# Reading a nanobody interface with SufE

The starting design is a 117-residue nanobody set against a largely helical face of SufE, an Fe-S metabolism protein from Pseudomonadota. Every structure and binding outcome here is computed, not measured.

Target sequence: MTEMDNQEEIIETFDLFDDWLQKYQYIIDLGKELPELDKKYKVDKNLLAGCQSQVWLIHEYKDGLLHFYANSDAAIVSGLIALVMTIYSGQTPQYIVETEPDFIELIGLSSHLSQTRSNGLNAMIEKIQSIAQVHLD

Starting nanobody: QVQLVESGGGLVQPGGSLRLSCAASRSFDNVELSGWYRQAPGKERESVASHFDLHETKYADSVKGRFTISRDNAKNTVYLQMNSLKPEDTAVYYCTTLFDSEIEFSWGQGTQVTVSS

In silico complex, binder last:
């Protein structure tokens, strides 16, 4: 049985939009659905390095799966978080380290995000994958 | 609440040029995206040009090479330089912005551009 990968679903969804403002609005709309992180976790030790906007990231390892929770003070960043969570949260550490973020290039984010946002997105994925690697070692 | 005021529209002959301006009521220091949309009578609104952070820009295929979007952060203003205008460019042009803390785009009231002999 073949199931479509969450990253493949994201890529297919973005092919439905003809225009970058529509794609940006969709990303922002995804961020509206992002669960609010308990304020006790919005502390400096949870801040993601390399992001100009504040991004708090925590994780929980349970029953062989890594769950990630994150929030940001910027709307587009919250949407980018939602995309990343769709792909990487609730997955095995092995899946996370092996899954390259192909969607960034394929939906055009790499050429249409500001340098600051691109650096932050890459930093978030690298952090998630480094956390997963710890659970493989 | 951000207010956007477009100006620079008008009547111009084919092959002519216009420069549209969009003045924002606040600083662009935290702007994520600025852009121009247009809507011709009886047609759906369409994207024309987008200015992302720094120097990144994107254009509709129909205006590439003729239109240039730019931003002057000191003046809180986004511009659209429109060259080699064609009758099919006739539309109401709307400015839009998205600030990094906002979840909805802000829109101006529009400025009319008419390209006619």
């Amino acid at each position: 049985m073949t199931e479509m990968d969450n990253q493949e679903e994201i890529i297919e969804t973005f092919d439905l939009f003809d225009d970058w403002l529509q794609k940006y609005q969709y990303i922002i709309d995804l961020g509206k659905e992002l669960p609010e992180l308990d304020k006790k976790y919005k502390v400096d030790k949870n801040l993601l390095a390399g992001c100009q906007s504040q991004v708090w990231l925590i994780h929980e390892y349970k029953d062989g799966l890594l769950h990630f929770y994150a929030n940001s003070d910027a709307a587009i960043v919250s949407g980018l978080i939602a995309l990343v969570m769709t792909i990487y949260s609730g997955q095995t550490p092995q899946y996370i380290v092996e899954t390259e973020p192909d969607f960034i290039e394929l939906i055009g984010l790499s050429s249409h995000l500001s340098q600051t946002r691109s650096n932050g997105l890459n930093a978030m994925i690298e952090k998630i994958q480094s956390i997963a690697q710890v659970h493989l070692d | 609440q951000v207010q956007l005021v477009e100006s620079g529209g008008g009547l111009v002959q084919p092959g002519g040029s216009l420069r549209l301006s969009c003045a924002a009521s606040r600083s662009f220091d935290n702007v994520e995206l600025s852009g121009w949309y247009r809507q011709a009578p009886g047609k759906e609104r369409e994207s024309v040009a987008s200015h992302f952070d720094l120097h990144e820009t994107k254009y509709a295929d129909s205006v590439k090479g003729r239109f240039t979007i730019s931003r002057d952060n000191a003046k809180n203003t986004v511009y659209l330089q429109m060259n080699s205008l064609k009758p099919e460019d006739t539309a109401v042009y709307y400015c839009t912005t998205l600030f990094d803390s906002e979840i909805e785009f802000s829109w101006g009231q529009g400025t009319q551009v008419t390209v006619s002999s």

Numbering is sequential along each chain, not by an antibody scheme. In CDR1, Glu32 forms a salt bridge with target Arg117. CDR2's Phe52 rests on target Trp20, Tyr24 and His112. CDR3 lies along target Leu21, Ile28 and Lys32, while framework Tyr37 hydrogen-bonds to target Asp19.

All mutations are in the nanobody. Each mutant is made from, and compared with, the template: the best design so far.

## Ile103Thr

Ile103 in CDR3 leans on target Ile28 and Lys32. Does Ile103Thr improve predicted affinity?

Yes, greatly, and this mutant becomes the template. Threonine keeps both contacts, and its backbone hydrogen-bonds to target Gln25. A smaller, more polar side chain may let the loop settle better.

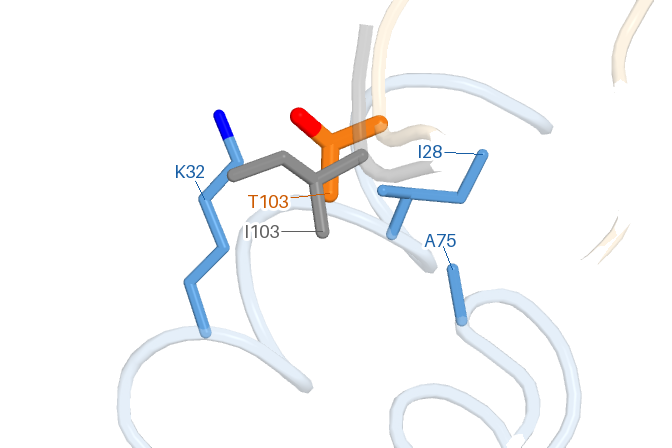
Ile103Thr beside target Ile28, Lys32 and Ala75, with the old side chain gray, the new one orange and target residues blue. The close-ups each come from a single predicted structure, whose polar contacts are dashed; the text follows the consensus of the predictions, so the two can differ.

## Ser34Met and Leu54Ser

Neither CDR1's Ser34 nor CDR2's Leu54 keeps a lasting hold on SufE. Does predicted binding rise after Ser34Met and Leu54Ser?

Yes, it rises, and both are carried forward. Ser54 hydrogen-bonds to the backbone of target Ser111 and His112, while Met34 makes no consistent contact. Serine's hydroxyl plausibly suits that exposed backbone, though the pair shares the credit.

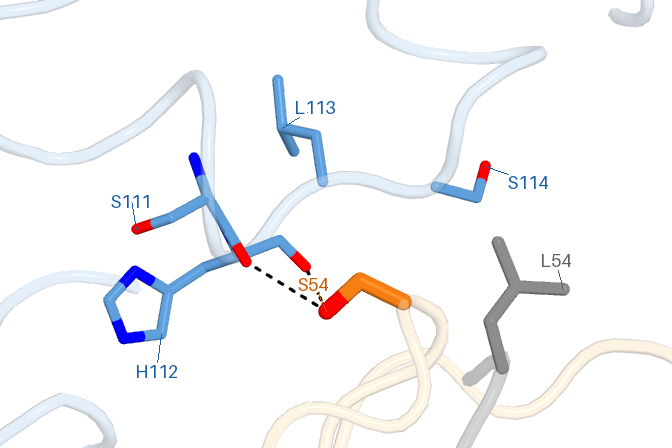
Leu54Ser near target Ser111 and His112, with the old binder laid onto the new pose.

## Thr96Gln and Leu98Tyr

In CDR3, Thr96 grazes target Leu21, and Leu98 sits against target Tyr24 and Ile28. Are Thr96Gln and Leu98Tyr good or bad for predicted binding?

Very bad. Both positions keep their partners, but the nanobody's Phe52 loses target Trp20 and Tyr24. The bulkier tyrosine may disturb neighboring packing.

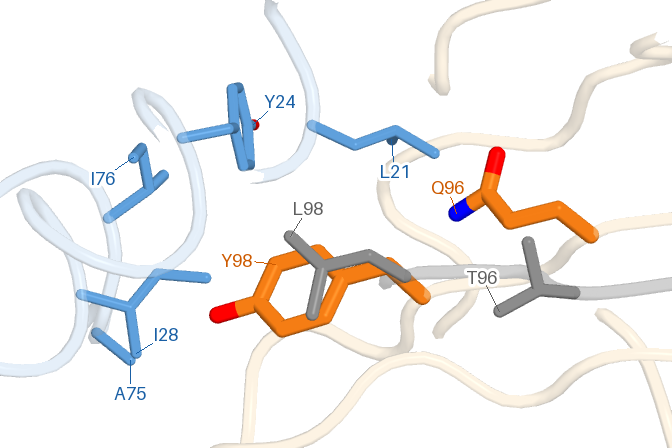
Thr96Gln and Leu98Tyr with target Leu21, Tyr24 and Ile28.

## Glu56Leu and Asp100Leu

CDR2's Glu56 brushes target Ser111 and His112. CDR3's Asp100 has a salt bridge to target Arg117 and a backbone bond to target Ala75. Do Glu56Leu and Asp100Leu make a better binder?

No, the prediction is a worse one. Leu56 meets target His112 and Leu100 keeps the backbone bond, but the salt bridge and Ser54's hydrogen bonds disappear. Greasy side chains probably suit these polar surroundings poorly.

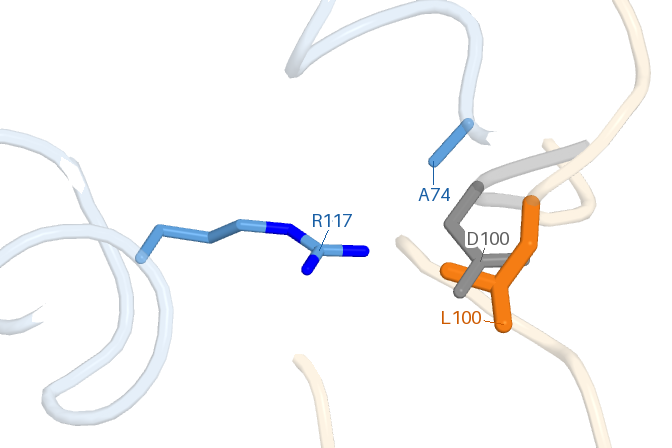
Asp100Leu beside target Ala74 and Arg117.

## Ser54Val and Leu98Tyr

Ser54 bonds to the backbone of target Ser111 and His112, and Leu98 touches target Tyr24 and Ile28. Is predicted binding diminished by Ser54Val with Leu98Tyr?

Yes, sharply. Valine has no hydroxyl and loses contact. Tyr98 keeps leucine's partners, but the pose shifts and Tyr37 lets go of target Asp19. Either mutation could be responsible.

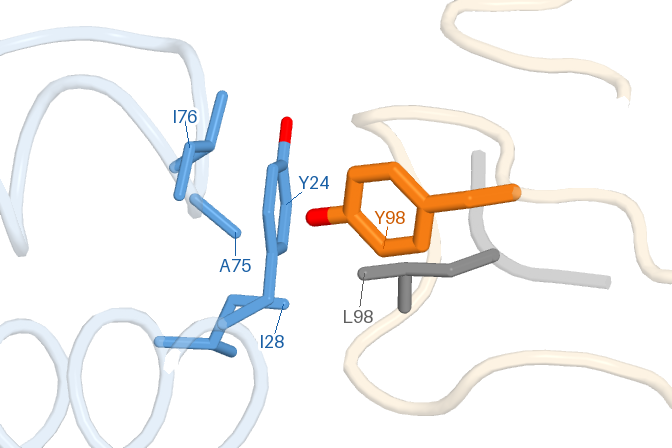
Leu98Tyr with target Tyr24 and Ile28.

## Phe52Val and Phe105Gly

Phe52 rests on target Trp20, Tyr24 and His112, and CDR3's Phe105 on target Leu21, Tyr24 and Gln25. Is the Phe52Val, Phe105Gly mutant expected to bind less well than the template?

Yes, far less well. No reliable arrangement of the complex emerges. Removing both rings probably strips away too much hydrophobic surface.

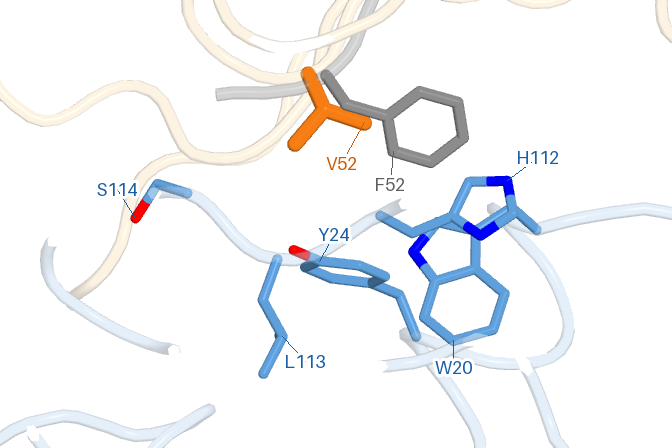
Phe52Val near target Trp20, Tyr24 and His112.

## Leu33Pro

Leu33 in CDR1 only skims target Trp20 and Leu21. Does Leu33Pro improve modelled affinity?

No, it drops. Proline reaches target Tyr24, but Glu32 loses target Ile76 and Ser54 loses its bond to target Ser111. The rigid ring may distort CDR1.

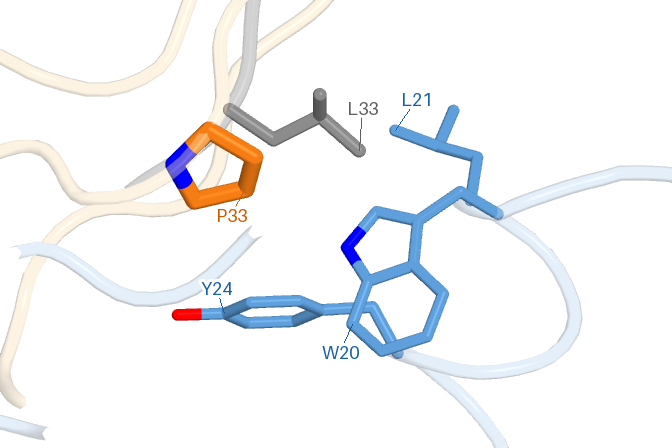
Leu33Pro with target Trp20, Leu21 and Tyr24.

## Ser54Leu and Glu56Lys

Ser54 bonds to target Ser111 and His112, which Glu56 merely brushes. Does computed binding rise after Ser54Leu and Glu56Lys?

No, it stays about flat, and the template stands. Leu54 loses contact, but Lys56 hydrogen-bonds to the backbone of target Ser110 and Leu113. Lysine's long reach may replace the lost anchor.

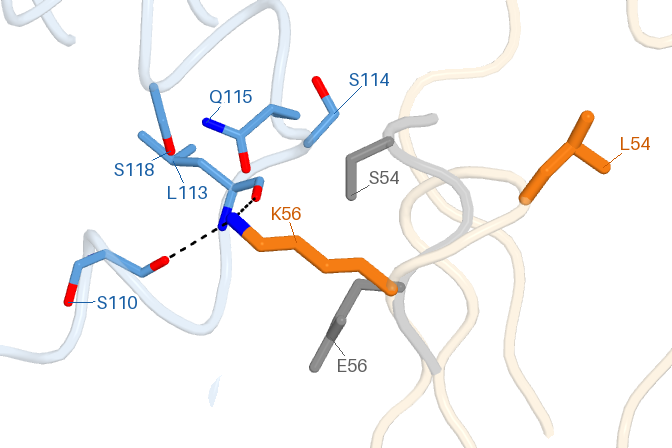
Ser54Leu and Glu56Lys near target Ser110, Leu113 and Ser114, with the old binder laid onto the new pose.

## Ser54Asn and Leu98Phe

Ser54 holds target Ser111 and His112, while Leu98 lies against target Tyr24 and Ile28. Are Ser54Asn and Leu98Phe good or bad for modelled binding?

Bad. Asn54 bonds to target Thr116 instead, and Phe98 keeps leucine's partners. The pose shifts, breaking Tyr37's bond to target Asp19. The larger side chains may not fit the original arrangement.

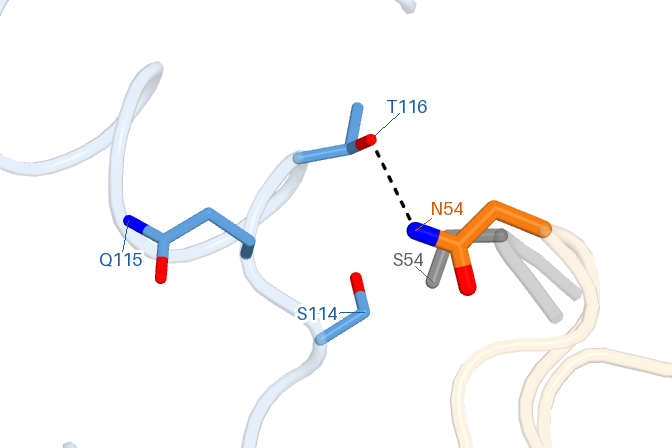
Ser54Asn near target Ser114, Gln115 and Thr116, with the old binder laid onto the new pose.

## Leu33Ala and Asp100Ser

Leu33 skims target Trp20 and Leu21, and Asp100 pairs with target Arg117 and Ala75. Do Leu33Ala and Asp100Ser make a better predicted binder?

No, it is about the same, and neither is kept. Ala33 grazes target Tyr24. Ser100 retains the backbone bond without the salt bridge, suggesting that the charge is dispensable, at least in this pairing.

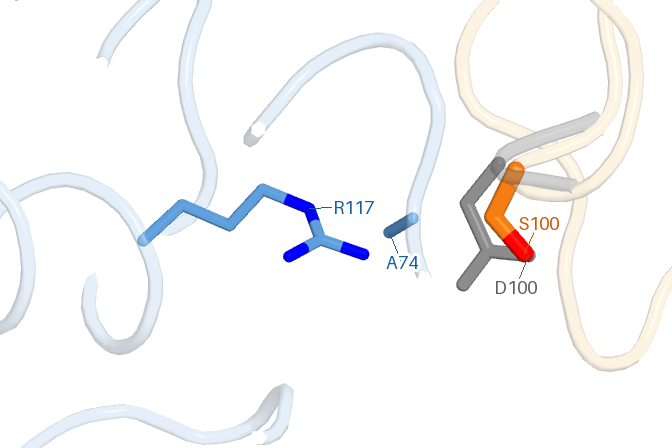
Asp100Ser beside target Ala74 and Arg117.

## Asp53Ser and Phe99His

CDR2's Asp53 rests against target Ser114, while CDR3's Phe99 has no regular partner. Is predicted binding diminished by Asp53Ser with Phe99His?

No, it is enhanced, and this becomes the template. Ser53 hydrogen-bonds to the backbone of target Ser114, and His99 stays uninvolved. A neutral hydroxyl may suit that backbone better than a carboxylate, although neither mutation is tested alone.

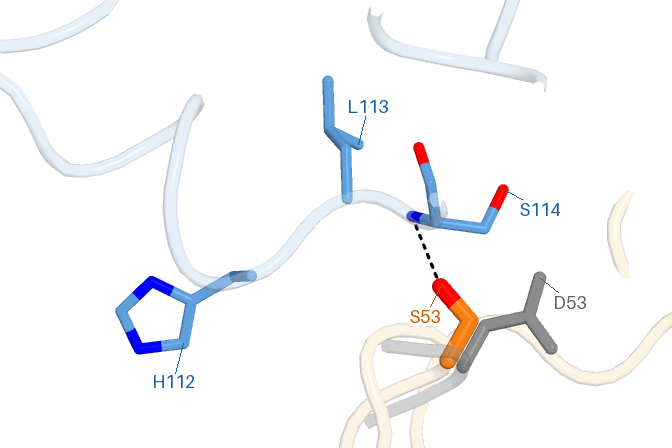
Asp53Ser with target His112, Leu113 and Ser114.

## Phe105Ile

Phe105 now covers target Leu21 and Tyr24. Is the Phe105Ile mutant predicted to bind less well than the template?

Yes, less well. Isoleucine touches target Leu21 and Gln25 but gives up Tyr24. New hydrogen bonds elsewhere apparently cannot make up for the missing aromatic contact.

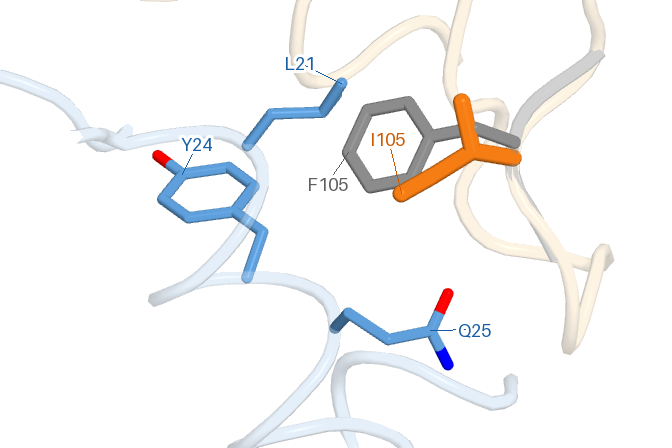
Phe105Ile with target Leu21, Tyr24 and Gln25.

## Ser54Gly and Asp100His

Ser54 anchors to target Ser111 and His112, and Asp100 to target Arg117 and Ala75. Do Ser54Gly and Asp100His improve predicted affinity?

No, it drops steeply. Gly54 loses contact, and the nanobody's Ser53 loses its bond to target Ser114. His100 keeps the backbone bond and meets target Ala74, but forms no salt bridge. Weakening two anchors together probably explains the drop.

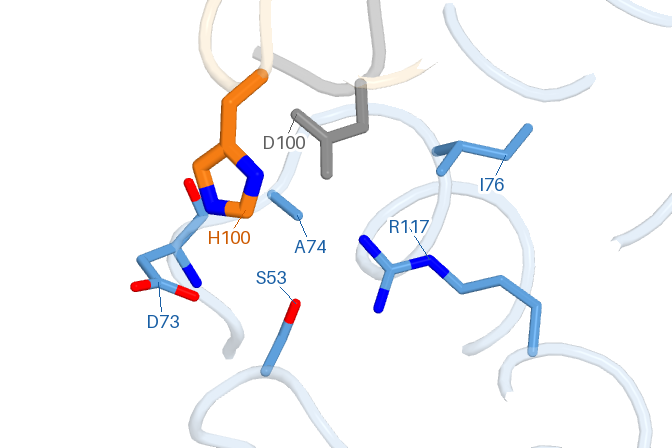
Asp100His near target Ala74, Ile76 and Arg117.

## Leu33Met and Glu104Arg

Leu33 skims target Trp20 and Leu21, and CDR3's Glu104 grazes target Gln25. Does modelled binding rise after Leu33Met and Glu104Arg?

Yes, it rises, and both enter the template. Met33 nestles against target Trp20, Leu21 and Tyr24, while Arg104 remains peripheral. Flexible methionine probably fills this hydrophobic patch better, though the charge reversal may also contribute.

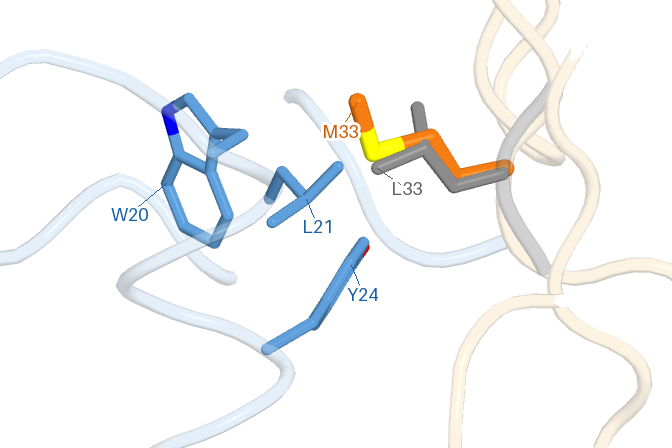
Leu33Met with target Trp20, Leu21 and Tyr24.

## Phe105Leu

Phe105 still spans target Leu21 and Tyr24. Is Phe105Leu good or bad for predicted binding?

Very bad. Leucine keeps only target Leu21, and Met33 loses target Trp20. As with isoleucine, hydrophobicity alone seems insufficient without a ring that reaches target Tyr24.

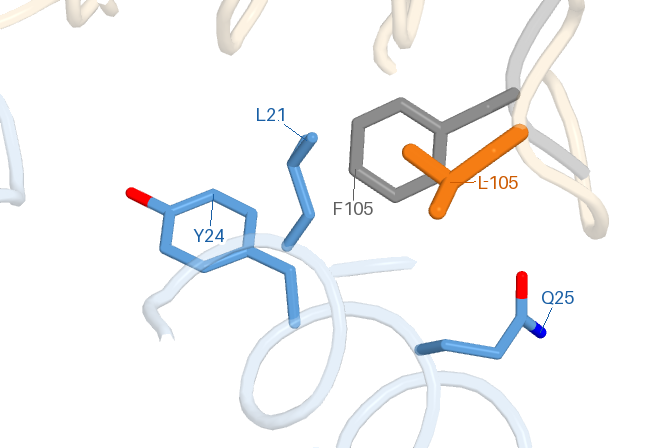
Phe105Leu with target Leu21, Tyr24 and Gln25.

## Leu98Phe and Asp100Asn

Leu98 touches target Tyr24 and Ile28, and Asp100 holds target Arg117 and Ala75. Do Leu98Phe and Asp100Asn make a better binder?

No, the prediction is a much worse one. Phe98 keeps only target Ile28, and Asn100 loses both the salt bridge and the backbone bond. The added bulk at 98 may unseat this stretch of CDR3.

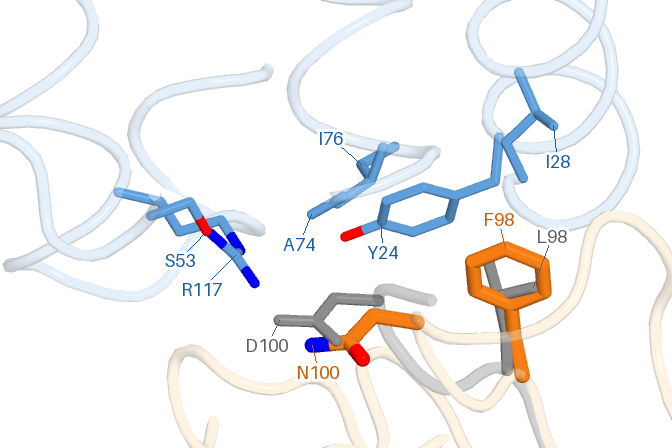
Leu98Phe and Asp100Asn with target Tyr24, Ile28, Ile76 and Arg117.

## Ser54Glu and Ser101Glu

Ser54 bonds to target Ser111 and His112, while CDR3's Ser101 brushes target Ala75. Is computed binding diminished by Ser54Glu with Ser101Glu?

Yes, it is diminished. Glu54 moves to target Ser114 and the backbone of Gln115, and Glu101 stays marginal. Glutamate is probably too long for serine's niche and cannot donate its hydrogen bonds.

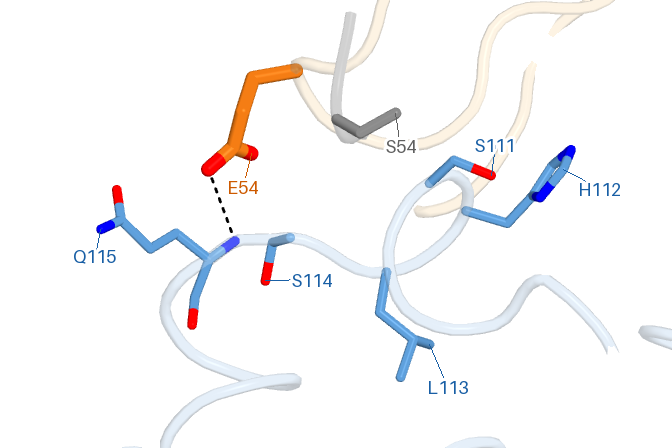
Ser54Glu near target Ser111, His112, Ser114 and Gln115.

## Met33Tyr and Glu102Phe

Met33 contacts target Trp20, Leu21 and Tyr24, and CDR3's Glu102 grazes target Ile28 and Ala75. Is the Met33Tyr, Glu102Phe mutant expected to bind less well than the template?

Yes, far less well. Tyr33 retains only target Tyr24, and Phe102 gains nothing. A stiff ring at 33 may be unable to follow the surface as methionine does.

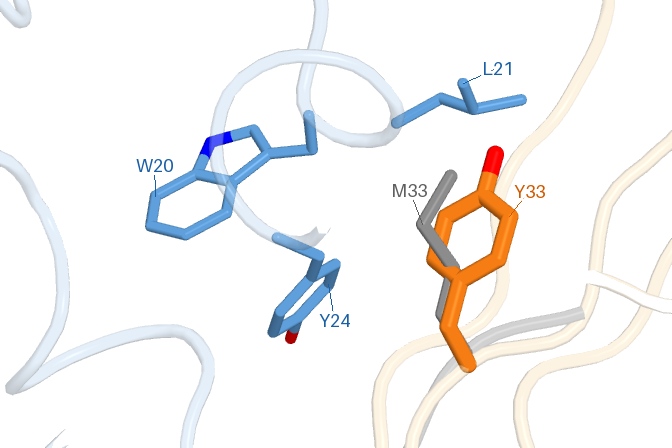
Met33Tyr with target Trp20, Leu21 and Tyr24.

## What SufE wants from a binder

The best design carries Leu33Met, Ser34Met, Asp53Ser, Leu54Ser, Phe99His, Ile103Thr and Glu104Arg. It is predicted to bind far better than the start, with a confidently modelled interface.

Final nanobody: QVQLVESGGGLVQPGGSLRLSCAASRSFDNVEMMGWYRQAPGKERESVASHFSSHETKYADSVKGRFTISRDNAKNTVYLQMNSLKPEDTAVYYCTTLHDSETRFSWGQGTQVTVSS

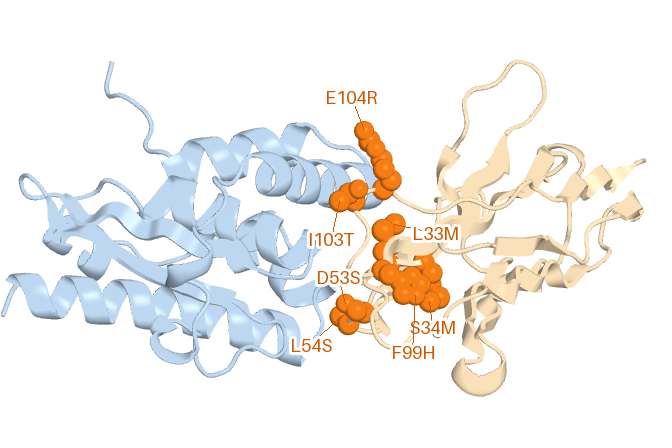
The final complex, with the target pale blue, the binder pale orange and side chains that differ from the start as orange spheres.

The predictions favor close hydrophobic cover of target Trp20, Leu21, Tyr24 and Ile28. On the nanobody, that means flexible methionine at 33, compact leucine at 98 and phenylalanine at 52 and 105, with the clearest evidence at 105.

Around this core, they favor small polar residues: threonine at 103 beside target Gln25, and serines at 53 and 54 against the backbone of target Ser111, His112 and Ser114. Lysine at 56 may offer an alternative anchor. Tyr37 holds target Asp19, while Glu32 and Asp100 pair with target Arg117, although serine at 100 is tolerated alongside Ala33.

The predictions argue against proline at 33 and aliphatic replacements at 105. On evidence from paired mutations only, they also disfavor aromatic rings at 33 or 98, and leucine, histidine or asparagine at 100.